# Fitting a minibinder to a Pseudomonas DUF4242 protein

The site on this Pseudomonas DUF4242 domain-containing protein mixes greasy and charged side chains along a helix and its neighboring loops. A binder must cover the nonpolar patches while accommodating the charges beside them. All structures and binding effects here come from computation, not experiment.

Target: MKRYVIERHIPRAGQMNQAELAVAARHSHQVLKGLGGDIQWLHSYVTDDKLFCIYLAESPELIRRHAQISGFPADRITEVCNVLDAGHAAC

Starting binder, 86 residues: DDDEDFEEIYEELRDIFERDFKPRFISIFNAVKADDDDDDDDDDDLIEAAIRVFARLFYFRTKRYFPKVSRSLIFRLFRRLLSLLA

Predicted starting complex, target first:
Amino acid sequence: MKRYVIERHIPRAGQMNQAELAVAARHSHQVLKGLGGDIQWLHSYVTDDKLFCIYLAESPELIRRHAQISGFPADRITEVCNVLDAGHAAC
Amino acid sequence: DDDEDFEEIYEELRDIFERDFKPRFISIFNAVKADDDDDDDDDDDLIEAAIRVFARLFYFRTKRYFPKVSRSLIFRLFRRLLSLLA
């Protein structure tokens, strides 16, 4: 599988309370269960008006299909080539 | 005018709601009823959160495929369709 960053414009996303976040997560998870094992949600960063969702998927078409079924926007899907962290500095 | 376009679009949007949103909304509603040992405030908060989340998701789905439909019409349709679940 490849790693992707999905940008989702959701006005006032950062103002969602814990109940709203739980509903959104449950809904996304149920849609993903219907799509099978070739797509996997790792986590999301919730900012003021945008989500950055980190997925593993066999193709970006599966991510688009999840978006179509769930209603979550997928405004930009970017393949992650590498993850740079402090471990790289320690070589 | 918009009313004539509305009737043609309404059945498409109803089909989307019933296929893609209604079952998942009902699942959340039933989960809330199963936890009915808590105060009513907690139950109302989760139901209202579900309404707000699914209203937004329905809006995004509708705008992607029917960009001419106004925001106010989409939310009015959502509320009408949601009321039919009661």

The binder initially meets the site with its first and second helices. Each variant is compared with the parent, the best design so far.

## I28T, D45E, F60Y

Predicted affinity is about unchanged, and the parent stays. Binder T28 keeps target V23 and adds R26, while E45 hydrogen-bonds to target N17. Binder Y60 retains target P73 but loses I10, so gains and losses may cancel.

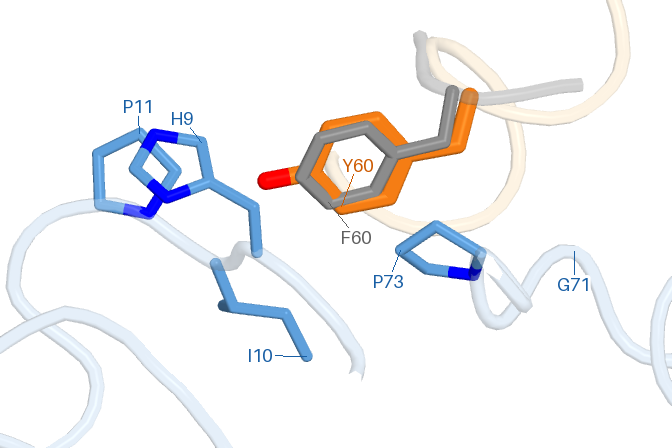
F60Y near target I10, P11 and P73, with the old side chain gray, the new one orange and target residues blue. Each close-up shows one of several predicted models, with close polar atoms joined by dashes; the text counts only contacts that most of the models share.

## F21I, I28F

Predicted binding is stronger, and this becomes the parent. On the first helix, F28 spreads across target V23, R26 and H27, where isoleucine reached only V23. Binder I21 gives up a marginal contact with target S70. The pose shifts, moving binder R24 from target H27 to hydrogen bonds with the Q68 and I69 backbone. The broad ring plausibly helps, but neither substitution is tested alone.

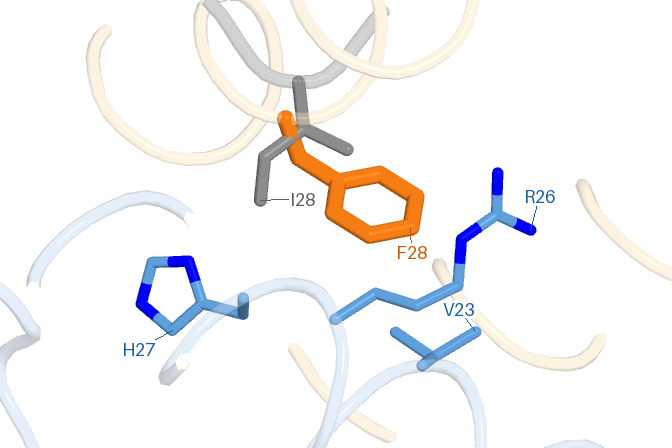
I28F with target V23, R26 and H27, the old binder overlaid on the new pose.

## K33R, D43V

This pair is expected to reduce affinity and is dropped. Neither position touches the target consistently, before or after, so the contacts offer no explanation.

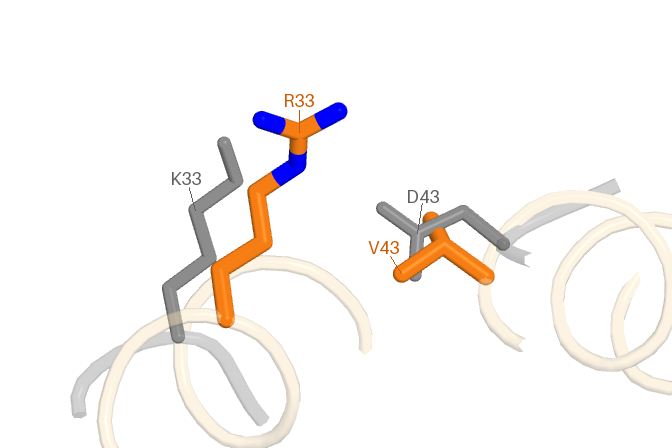
K33R and D43V, with no target residue close enough to draw.

## L57I, Y59W, K63A

The variant comes out behind in the prediction and is discarded. Binder I57 still meets target G71 and F72, W59 still meets target P11, and position 63 stays clear. Elsewhere, binder F60 gains target I10 and P11, while binder R24 and R71 lose target G71 and R12, respectively. No single cause stands out.

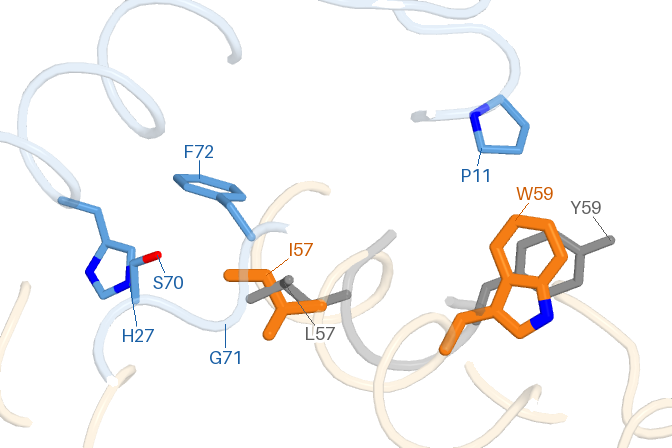
L57I and Y59W among target P11, H27, G71 and F72.

## E12A, R24P, K68R

The predicted effect is neutral, so the parent remains. Binder P24 rests on target H27, giving up arginine's hydrogen bonds and its contacts with target S70 and G71. Those hydrogen bonds thus seem dispensable, although new contacts from binder V53, R56 and F60 may compensate. Binder positions 12 and 68 lie outside the interface.

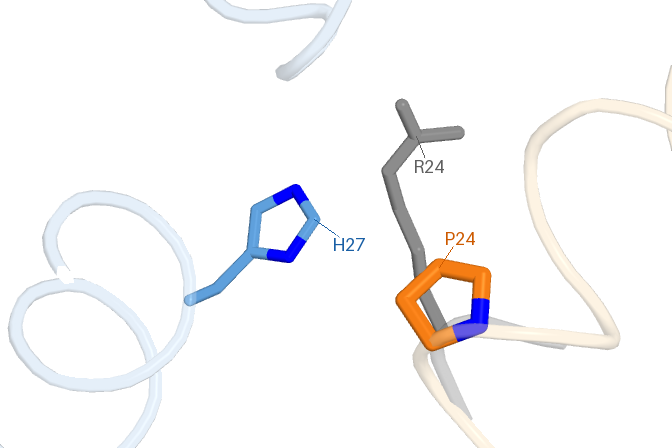
R24P beside target H27, the old binder overlaid on the new pose.

## R24A, R71A

Predicted affinity is much lower, and both substitutions are dropped. Binder A24 only grazes target H27, and A71, on the third helix, loses arginine's contact with target R12. Binder R56 also loses its salt bridge to target E20. The previous variant tolerated losing that bridge and the R24 hydrogen bonds, so reduced packing at 24 or 71 seems the likelier cause.

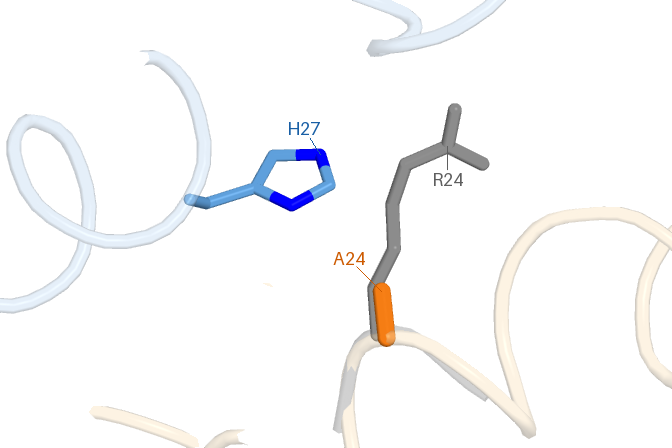
R24A beside target H27, the old binder overlaid on the new pose.

## R56P, K63Y

Predicted binding is far weaker, with no reliable pose, and the parent stays. Binder R56 had lain against target M16 and paired with E20, whereas K63 had no lasting contact. Proline removes the charge and could disrupt the second helix, making it the main suspect.

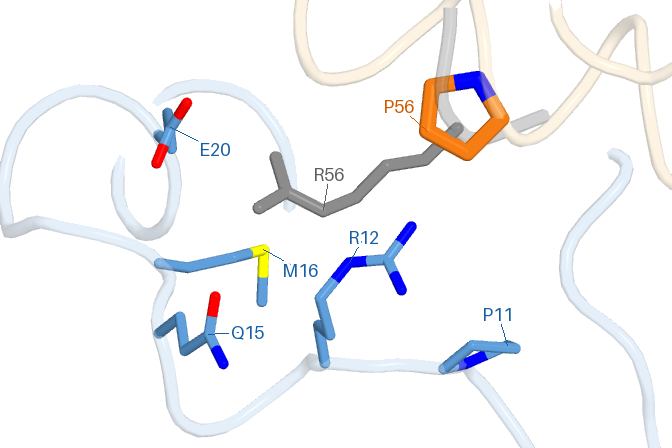
R56P near target P11, R12, M16 and E20.

## D36Y, A50G, Y59E

These substitutions are expected to enhance affinity and are carried forward. Binder E59 keeps tyrosine's contact with target P11 and adds a salt bridge to R12, an attractive explanation that is not isolated. Binder Y36, in a loop, now brushes target R26. Binder G50 largely withdraws from target V23 as L46 settles against V23 and R26, while F28 loses target R26 and H27.

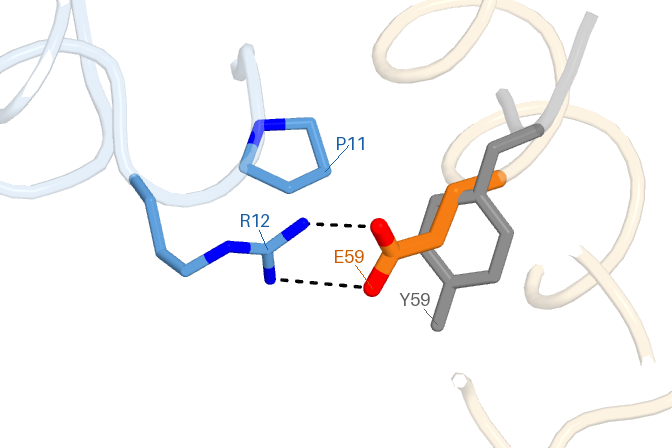
Y59E beside target P11 and R12.

## A31S, V32I, D43V

The prediction is essentially level, and nothing is kept. Binder S31 trades contact with target Q30 for a backbone hydrogen bond to R26, and I32 leans more fully on R26. Binder L46 loses target V23 and R26, possibly offsetting this. Position 43 remains out of contact.

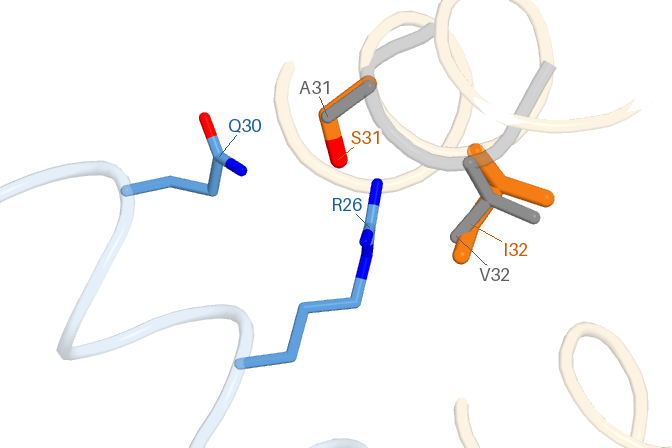
A31S and V32I near target R26 and Q30.

## A49H, R61H

The predicted effect is strongly negative, so the parent stands. Binder A49 fitted against target A19 and E20, but histidine keeps only A19, and binder V53 loses target V23. Position 61 skims target G71 either way. The ring at 49 may be too bulky where the helices meet.

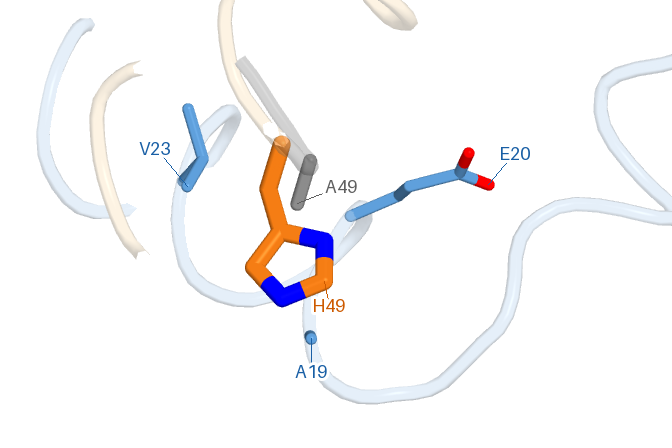
A49H near target A19, E20 and V23.

## F28W, L57Y

This variant comes out far behind in the prediction and is set aside. Binder W28 keeps target V23 and adds H27, but Y57 exchanges target F72 for P73, and binder L46 loses target R26. The larger rings may fit poorly, with tyrosine perhaps unable to occupy leucine's place beside F72.

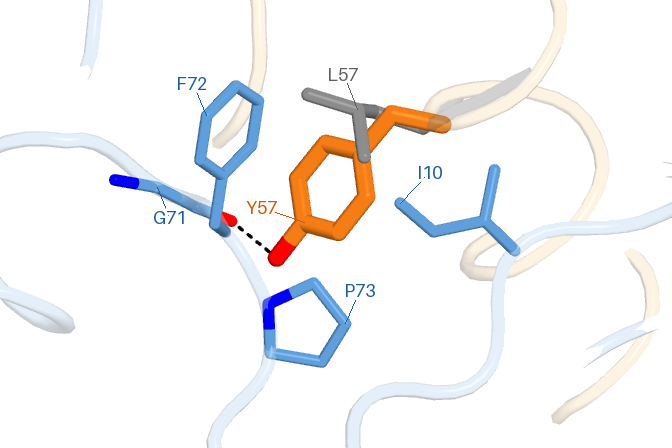
L57Y among target I10, G71, F72 and P73.

## L46F, G50E, R61T

Predicted affinity falls sharply, and the parent stays. Binder F46 holds target V23 but loses R26, and T61 loses a faint contact with target G71. Binder F28 gains target H27 as F54 loses it. Binder E50 puts an acidic side chain against nonpolar target V23, which may be costly.

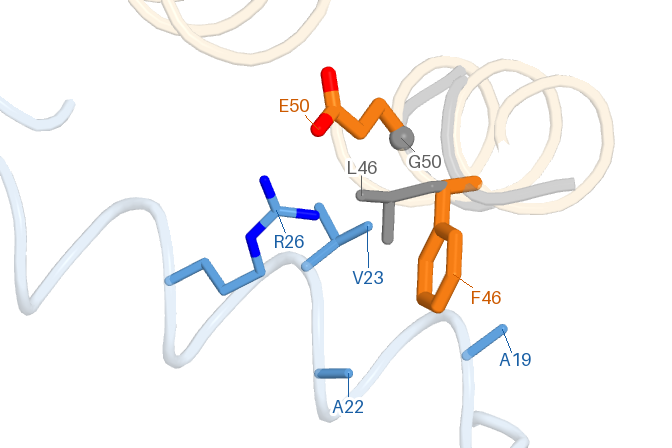
L46F and G50E facing target A19, A22, V23 and R26.

## L46K, E59W, R71Q

Predicted binding is much weaker, and all three are dropped. Binder K46 scarcely reaches target V23 and loses R26, whose charge could repel it. Binder W59 loses target P11 and the R12 salt bridge, while Q71 only grazes R12. The salt bridge from binder D35 to target R26 also disappears, so both target arginines lose partners.

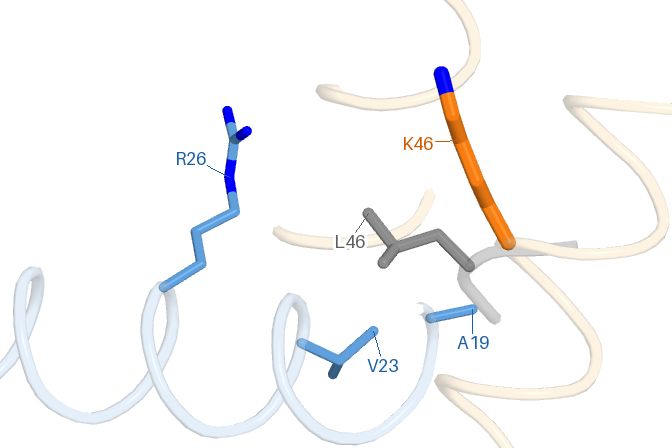
L46K near target A19, V23 and R26.

## R24P, K33R, D44E

Predicted affinity is higher, and this becomes the parent. Binder P24 loses the hydrogen bond to the target Q68 backbone but this time stays against S70 and G71, while binder F28 regains target H27. Binder positions 33 and 44 make no stable contact. Proline's compact ring may suit this pose, though its different companions and parent prevent a clean comparison with the earlier R24P variant.

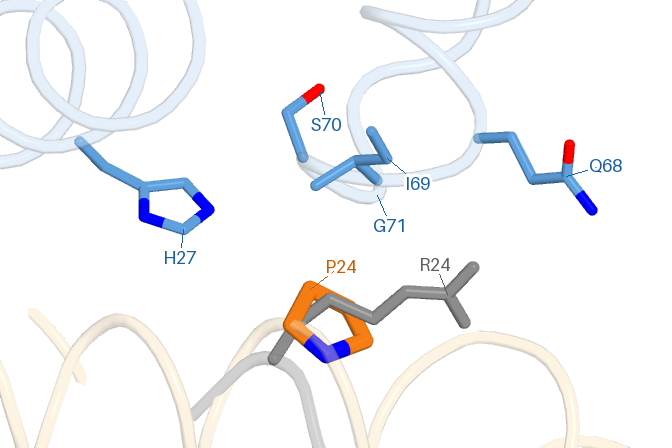
R24P near target H27, S70 and G71.

## Y10L, A31S, S72A

Predicted binding holds steady, and the parent is retained. Binder S31 exchanges target Q30 for hydrogen bonds to R26, while binder L46 loses its R26 contact. Binder positions 10 and 72 stay away from the target.

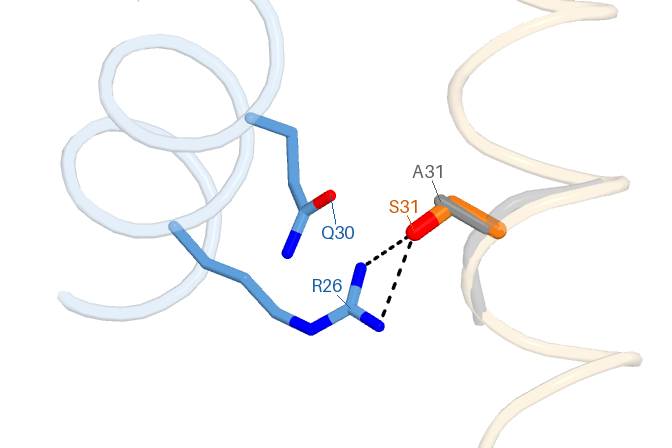
A31S beside target R26 and Q30.

## I9V, A31S, D37A

No clear change in affinity is predicted, so the parent stays. Binder S31 again swaps target Q30 for hydrogen bonds to R26, and binder positions 9 and 37 remain out of contact. These exposed hydrogen bonds may gain little over bonds to water.

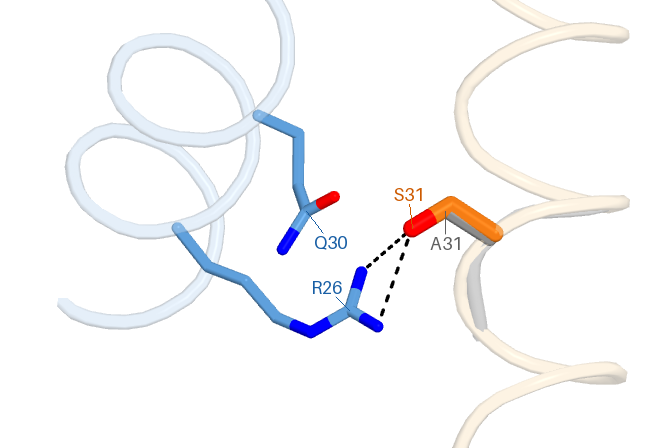
A31S with target R26 and Q30.

## What this target wants

The best design carries F21I, R24P, I28F, K33R, D36Y, D44E, A50G and Y59E. Its modelled interface is confident, and its predicted binding is far stronger than the starting binder's.

Final binder: DDDEDFEEIYEELRDIFERDIKPPFISFFNAVRADYDDDDDDDEDLIEAGIRVFARLFEFRTKRYFPKVSRSLIFRLFRRLLSLLA

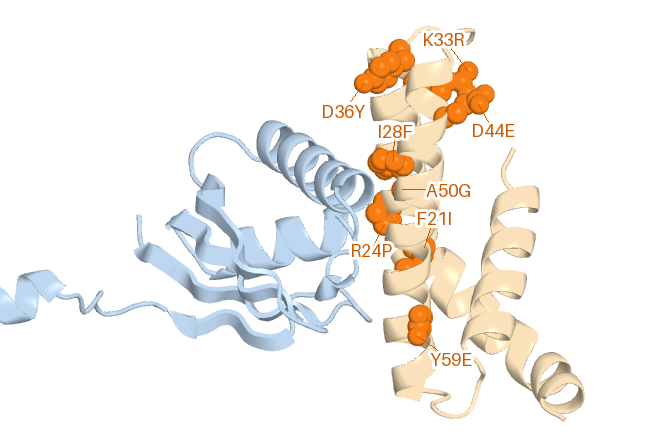
The final complex, with the target pale blue, the binder pale orange and side chains that differ from the start as orange spheres.

The predictions favor nonpolar cover for target V23 and H27, supplied by binder F28, L46, V53 and F54, with small residues at binder 49 and 50. Binder L57 and F60 cover the target's loops around I10, P11, F72 and P73, and P24 rests against target S70 and G71.

Around these patches, they favor complementary charges: binder R52 and R56 for target E20, E59 for target R12, and D35 for target R26. Binder R71 also seems worth keeping despite sharing a charge with target R12, since both variants replacing it fare much worse in the prediction.

They disfavor variants with proline at binder 56, bulk at 49, charge at 46 or 50, or larger rings at 28 and 57, while extra hydrogen bonds from 31 bring no evident benefit. Because the substitutions come in groups, each of these preferences remains an inference.